# Side-chain changes in a minibinder against CGI121

The target is the EKC/KEOPS complex subunit CGI121 from Torulaspora globosa.

Target sequence: MSSINRCYTVLPQFPDYTVSISLFEDVSNAQELRSKVAELPFALIDARAICSREQLLSAIYRALVEVSYNKRRTKSLHSECLLCLSPSSNIGEAFKNFGLKDDCKTLIAVQILGPNDQNAVERLGEEIHGREVELLDQTLQQHCDETFIRKVCGHQR

Starting binder sequence: SIEEEEEELHKFHRKFWQIILRILESSDPSALSEFKELFKEYMKAMDQYLKELEEEKKKEKKR

Co-folded model of the target and the binder:
């Protein structure tokens, strides 16, 4: 059921989990997605903040470790990914800066699939109304935005 | 300690963002290579953090 465009990987430290990372362009329903994000079985990230796969993988690994060892600070594994992307430990700031906005046209969906989560991949395509594109560093860099990144990270300076 | 490893991981994330800005400003190929090397070091730091969490969990089970 995997799209040819998606990035699937397994972190060696969590061999029972498959990480799925998807990039969607021309998204038409960001407002709807944002309104129900807490009920969705994936994380939704503003693509303007992301320029590499390693950036995402670092946050996903940290989130898996935090949740697995009862150090979760947010409501879910997927929301923990958003916190782990942020250079700041402020939860509200992390969601504001990296989470989906109503006007997002390009988004990244992260899904961490446990051993019995075979159906969840198809839900990404059903829920997200947009065009799934190949997830490469080059494609990510086409959408990431220097002005946006300076805004979300500028407070650290 | 766990808290020391957590602080180290936050430092890595801040460094990630600095290099990301350099990639965007200059399209410098060396900045992307530097970022990927930093990612490797982060993964080593994560492995140490995981080890300390596992050790703490074992101590809690003994109590």
């Amino acid at each position: 059921m995997s799209s040819i465009n998606r990035c699937y990987t397994v972190l060696p430290q969590f061999p029972d989990y498959t990480v799925s990372i998807s990039l969607f362009e021309d998204v038409s329903n960001a407002q709807e997605l944002r309104s129900k994000v807490a009920e969705l079985p994936f994380a939704l990230i503003d693509a303007r903040a992301i320029c590499s796969r390693e950036q995402l993988l670092s946050a996903i690994y940290r989130a898996l470790v935090e949740v697995s060892y009862n150090k979760r600070r947010t409501k879910s594994l997927h929301s923990e990914c958003l916190l782990c992307l942020s250079p700041s430990s402020n939860i509200g700031e992390a969601f504001k800066n990296f989470g989906l906005k109503d006007d997002c046209k390009t988004l990244i969906a992260v899904q961490i699939l446990g051993p019995n989560d075979q159906n969840a991949v198809e839900r990404l395509g059903e829920e997200i109304h947009g065009r799934e594109v190949e997830l490469l560093d080059q494609t990510l860099q086409q959408h990431c935005d220097e002005t946006f990144i300076r805004k979300v990270c500028g407070h650290q300076r | 300690s766990i808290e020391e490893e957590e602080e180290e991981l936050h430092k890595f994330h801040r460094k990630f963002w600095q290099i990301i800005l350099r990639i965007l400003e200059s399209s410098d190929p060396s900045a992307l290579s530097e970022f990927k090397e930093l990612f490797k070091e982060y993964m080593k730091a994560m492995d140490q953090y995981l080890k300390e969490l596992e050790e703490e969990k074992k101590k809690e089970k003994k109590r």

All structures and outcomes described here are computed predictions, and none has been confirmed by experiment.

1. Consider Leu9Phe, in the binder's first helix, where leucine rests against target Arg62. The mutation is predicted to leave binding about the same. Phenylalanine rests against the same arginine, while binder Glu6 trades its salt bridge with target Lys71 for one with Arg62. Either hydrophobic side chain seems able to cover the arginine's aliphatic stem. The starting design remains the parent.

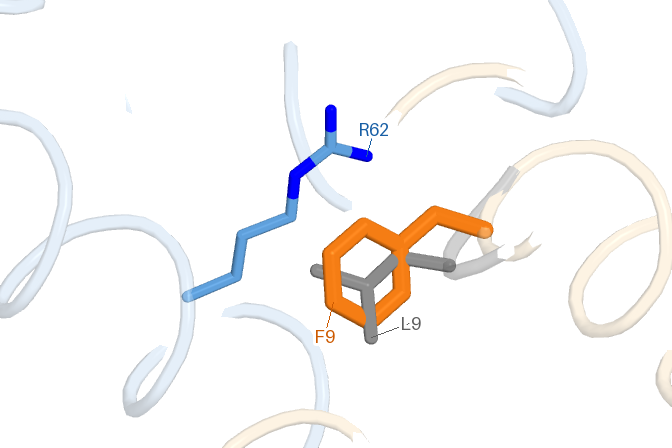
Leu9Phe beside target Arg62, with the old side chain in gray, the new one in orange and target residues in blue. Dashes in these pictures mark polar contacts in a single prediction; the text follows the consensus of the predictions, so the two can differ.

2. Phe16Val shrinks a first-helix residue that lies against target Ser58. Versus the parent, the variant is predicted to be a roughly equal binder. Valine makes no lasting contact with the target, and binder Tyr42 loses its hydrogen bond to the Ser58 backbone. Neither interaction appears essential in this setting, and the parent is unchanged.

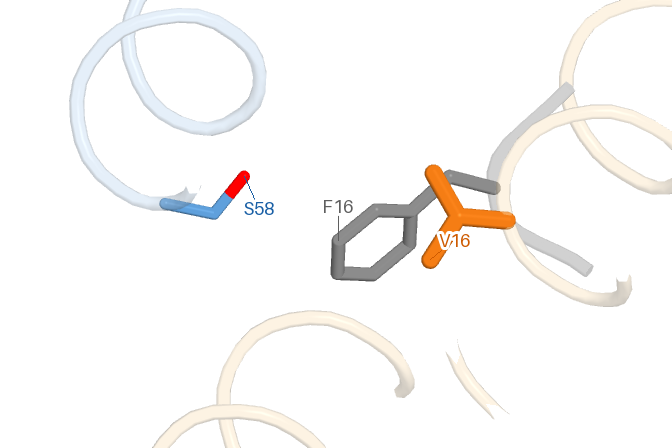
Phe16Val with target Ser58.

3. Gln18Met replaces a first-helix glutamine that has no persistent contact with the target. Predicted binding is flat. Methionine finds no stable partner either, so its greater hydrophobicity probably has nothing to act on. Glutamine stays.

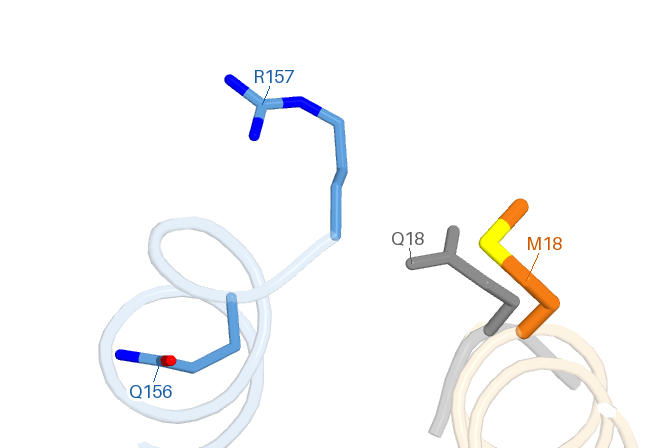
Gln18Met with target Gln156 and Arg157.

4. His10Asn alters a first-helix residue that only grazes target Arg62. After this mutation, the binder is expected to bind more tightly. Asparagine is smaller and also polar, and it makes just as little contact with Arg62, so the contacts do not explain the gain. This design becomes the parent.

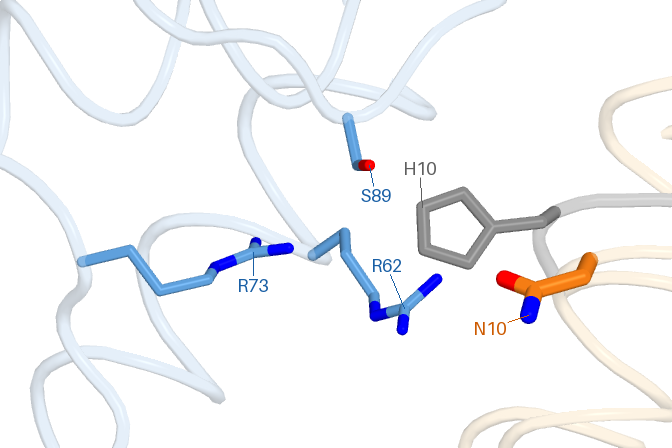
His10Asn with target Arg62, Arg73 and Ser89.

5. Gln18Tyr puts an aromatic ring in place of a glutamine that, in the current parent, brushes the target's terminal Arg157. In the prediction, this renders the binder less potent at binding the target. Tyrosine does settle against Arg157, so an added contact is not necessarily a gain. A chain end may be too mobile to reward a rigid ring, although the contacts leave the cause open. The mutation is dropped.

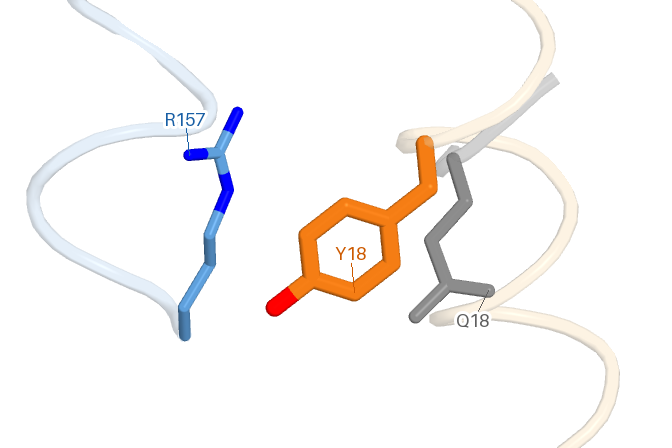
Gln18Tyr with target Arg157.

6. Asn10Trp introduces the largest side chain where asparagine scarcely reaches target Arg62. Adding it is predicted to make binding tighter. The indole lies against target Arg62 and Leu83 and the loop residues Pro87, Ser88 and Ser89. Binder His13 also shifts, gaining a hydrogen bond to target Arg62 and contacts with Cys84 and Pro87, while giving up those with Leu85 and Ser86. Binder Phe16 loses touch with target Ser58. The broad ring probably helps by spanning the space between the target's helix and loop, and this design becomes the parent.

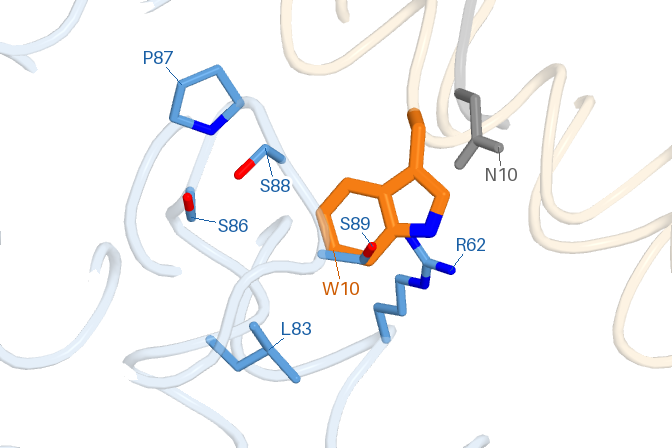
Asn10Trp with target Arg62, Leu83, Ser86, Pro87, Ser88 and Ser89.

7. Consider Trp10Met, which exchanges that ring, lying between target Arg62 and the Pro87 loop, for a flexible chain. Predicted binding becomes far worse. Methionine holds no steady contact with the target, and binder His13 loses its hydrogen bond to Arg62 and its packing against Cys84. A few contacts gained elsewhere do not compensate. The site appears to reward a wide, flat surface more than hydrophobicity alone, and tryptophan is retained.

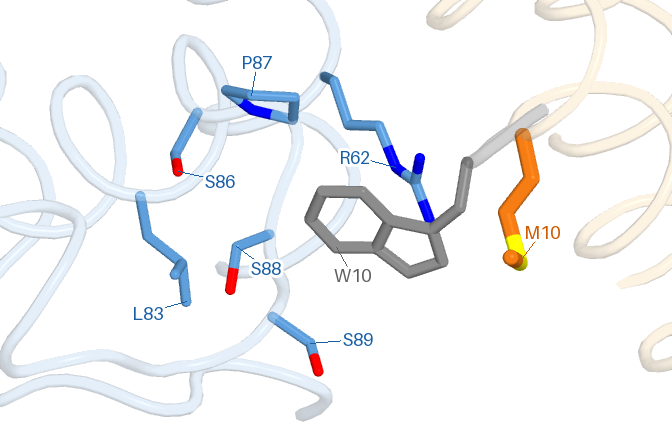
Trp10Met with target Arg62, Leu83, Ser86, Pro87, Ser88 and Ser89.

8. Leu9Glu places a negative charge where leucine covers target Arg62. Versus the parent, the variant is predicted to be a much weaker binder. Glutamate forms salt bridges with target Arg62 and Arg73, but binder Trp10 loses its contact with Arg62, and binder Glu6 its salt bridge to target Lys71. The new ion pairs may draw the arginine away from the tryptophan, and may not repay the cost of stripping water from the charges. Leucine stays.

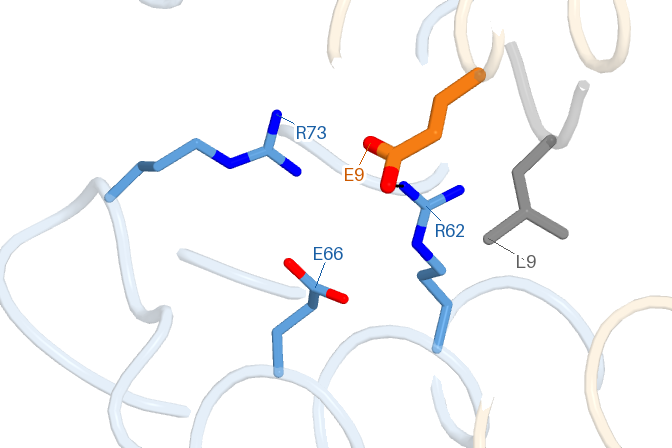
Leu9Glu with target Arg62, Glu66 and Arg73.

9. Leu24Ala trims a first-helix leucine that contacts target Cys51, Glu146 and Ile149. Here, predicted binding is up. Alanine touches only Glu146, but binder Ile23 now reaches target Cys51 and Gln141, and binder Phe16 returns to target Ser58. Removing bulk plausibly lets the helix seat better, and alanine also suits a helical backbone. This design becomes the parent.

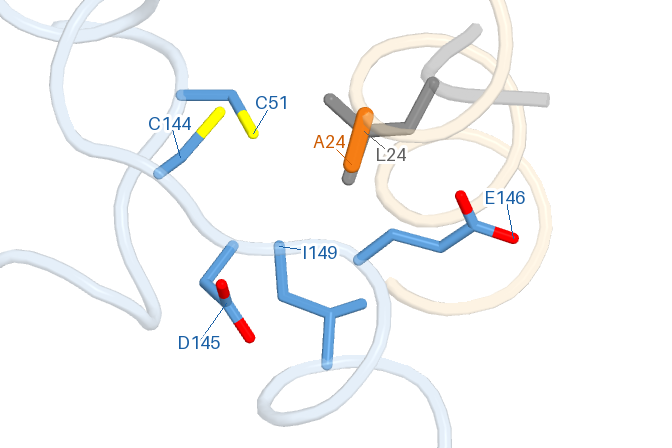
Leu24Ala with target Cys51, Cys144, Asp145, Glu146 and Ile149.

10. Leu50Thr changes a leucine in the binder's second helix that lies against target Val65 and Tyr69. After this mutation, the binder is expected to bind much as before. The shorter, more polar threonine keeps only the Tyr69 contact, and binder Asp47 loses its hydrogen bond to target Tyr61. This stretch seems to tolerate some loss of packing. The parent is unchanged.

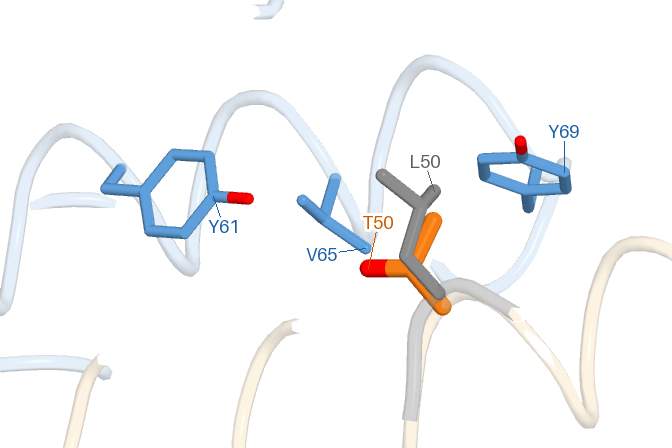
Leu50Thr with target Tyr61, Val65 and Tyr69.

11. Phe39His substitutes a polar ring for a second-helix phenylalanine that sits on target Glu54, Leu57 and Ser58. This renders the binder neither more nor less potent in predicted binding. Histidine gives up Leu57, keeps the other contacts and adds a hydrogen bond to Ser58, which may offset the lost hydrophobic packing. Phenylalanine is kept.

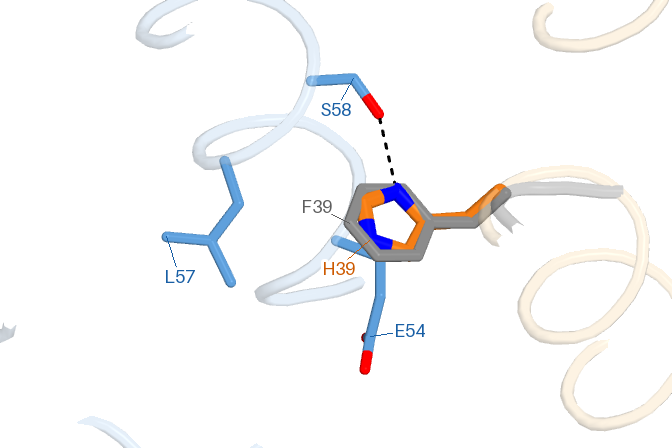
Phe39His with target Glu54, Leu57 and Ser58.

12. Met46Leu replaces a second-helix methionine that lies across target Tyr61, Arg62 and Val65. Adding the mutation is predicted to make little difference to binding. Leucine falls short of Val65 but still meets Tyr61 and Arg62, which apparently suffices for a hydrophobic residue of this size. The mutation is not carried forward.

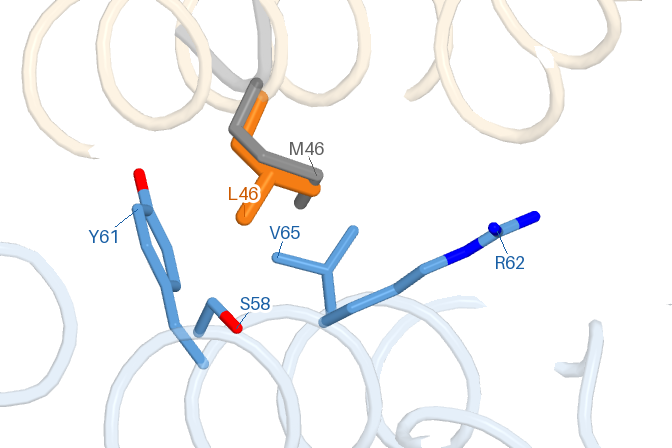
Met46Leu with target Ser58, Tyr61, Arg62 and Val65.

13. Consider Tyr42Phe, which removes the hydroxyl from a second-helix ring resting on target Ser58. Predicted binding is essentially unaltered. Phenylalanine preserves the contact, although binder His13 slips off target Pro87. The hydroxyl therefore seems to contribute little in this parent, which stays as it is.

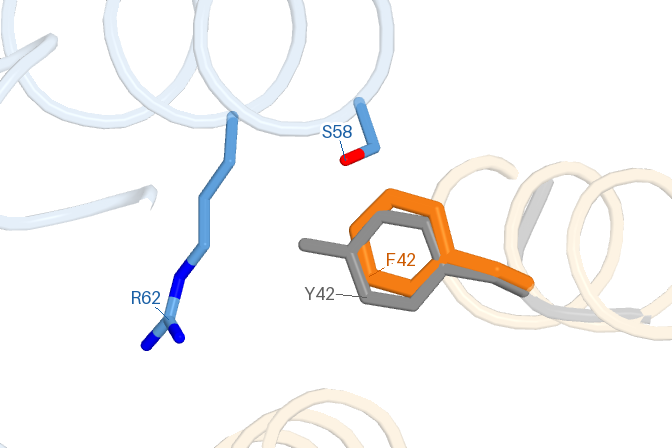
Tyr42Phe with target Ser58 and Arg62.

14. Phe16Ile puts a branched aliphatic side chain in place of the ring that contacts target Ser58. Versus the parent, the variant is predicted to be the weaker binder. Isoleucine has no lasting target contact, and binder His13 loses its hydrogen bond to the backbone of target Cys84. Valine also lost Ser58 without penalty, though in an earlier parent, so that loss alone is an incomplete explanation. The disturbance of His13 may be what matters. Phenylalanine stays.

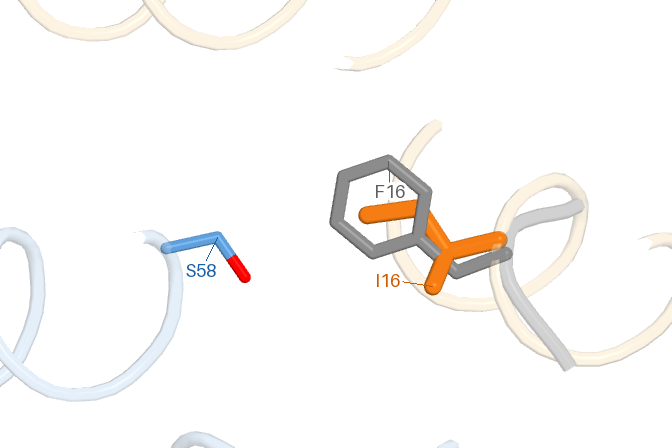
Phe16Ile with target Ser58.

15. Asp47Phe replaces a second-helix aspartate that is hydrogen-bonded to target Tyr61. Computed binding is flat. Phenylalanine forfeits that bond and only skims target Gln13, while binder Glu6 switches its salt bridge from target Lys71 to Arg62. The hydrogen bond appears dispensable, as it did with Leu50Thr, and the ring finds little to pack against. Aspartate is retained.

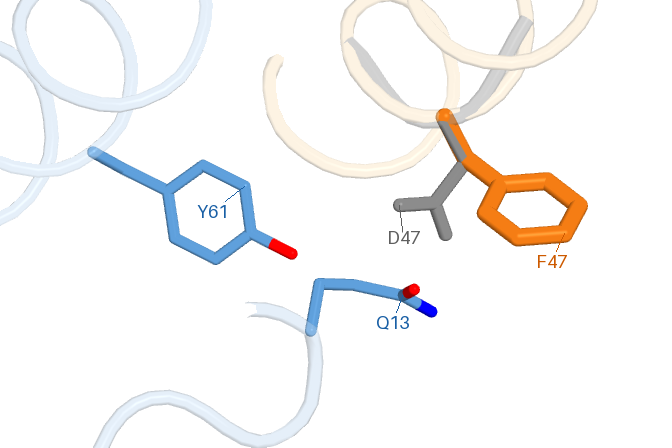
Asp47Phe with target Gln13 and Tyr61.

16. Glu54Asp shortens an acidic residue in the binder's second helix that both touches and hydrogen-bonds to target Tyr69. After this mutation, the binder is expected to bind as before. Aspartate maintains both interactions, suggesting that either length can present the carboxylate. The parent is unchanged.

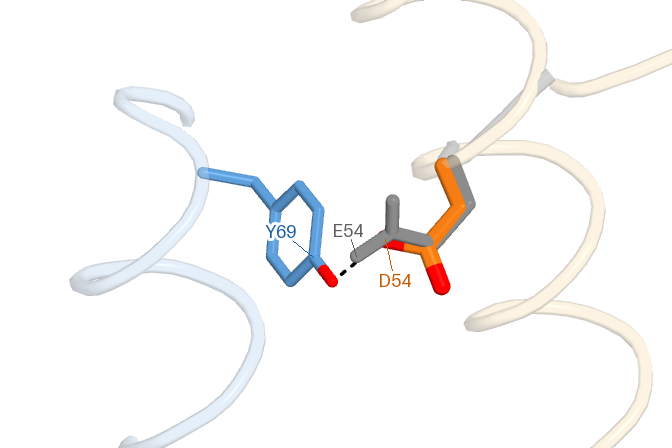
Binder mutation Glu54Asp with target Tyr69.

The best design overall is His10Trp+Leu24Ala, with position 10 reached by way of asparagine. It is predicted to bind far better than the starting design, and its interface is modelled with confidence.

Final binder sequence: SIEEEEEELWKFHRKFWQIILRIAESSDPSALSEFKELFKEYMKAMDQYLKELEEEKKKEKKR

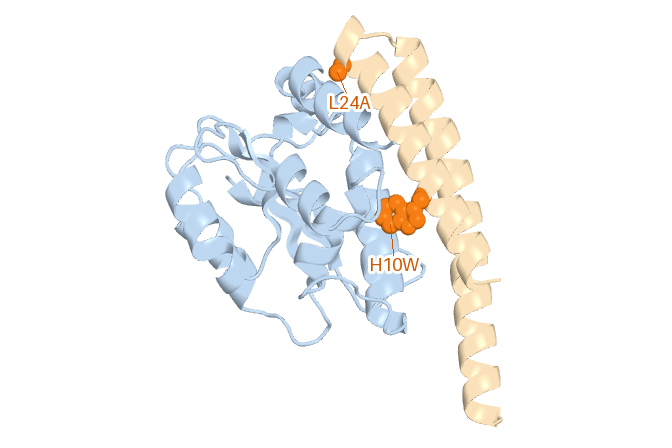
The final complex, with the target in pale blue, the binder in pale orange and the side chains that differ from the start as orange spheres.

Against this target, the predictions favor a broad aromatic side chain at binder position 10, where tryptophan spans target Arg62 and the Pro87 loop. They favor an uncharged, hydrophobic neighbor at position 9, phenylalanine at 16, and a small residue at 24, facing target Glu146. Binder His13 hydrogen-bonds to target Arg62 and the nearby backbone. Binder Trp17, Ile20 and Leu21 form a hydrophobic cluster around target Ile149, with Trp17 also reaching Leu85, Pro87 and Phe98. These residues and His13 were never mutated, so their importance is inferred from the structure alone.

The second helix covers the target from Glu54 to Tyr69 and appears more permissive. Either ring tested serves at binder positions 39 and 42, a medium hydrophobic residue at 46 and either acid at 54, while the changes at 47 and 50 make little predicted difference. The predictions argue against glutamate at 9, methionine in place of Trp10, isoleucine at 16, tyrosine at 18 and a return to leucine at 24. A new salt bridge or contact offers no assurance of better predicted binding, particularly if it disturbs the packing around binder Trp10 and His13.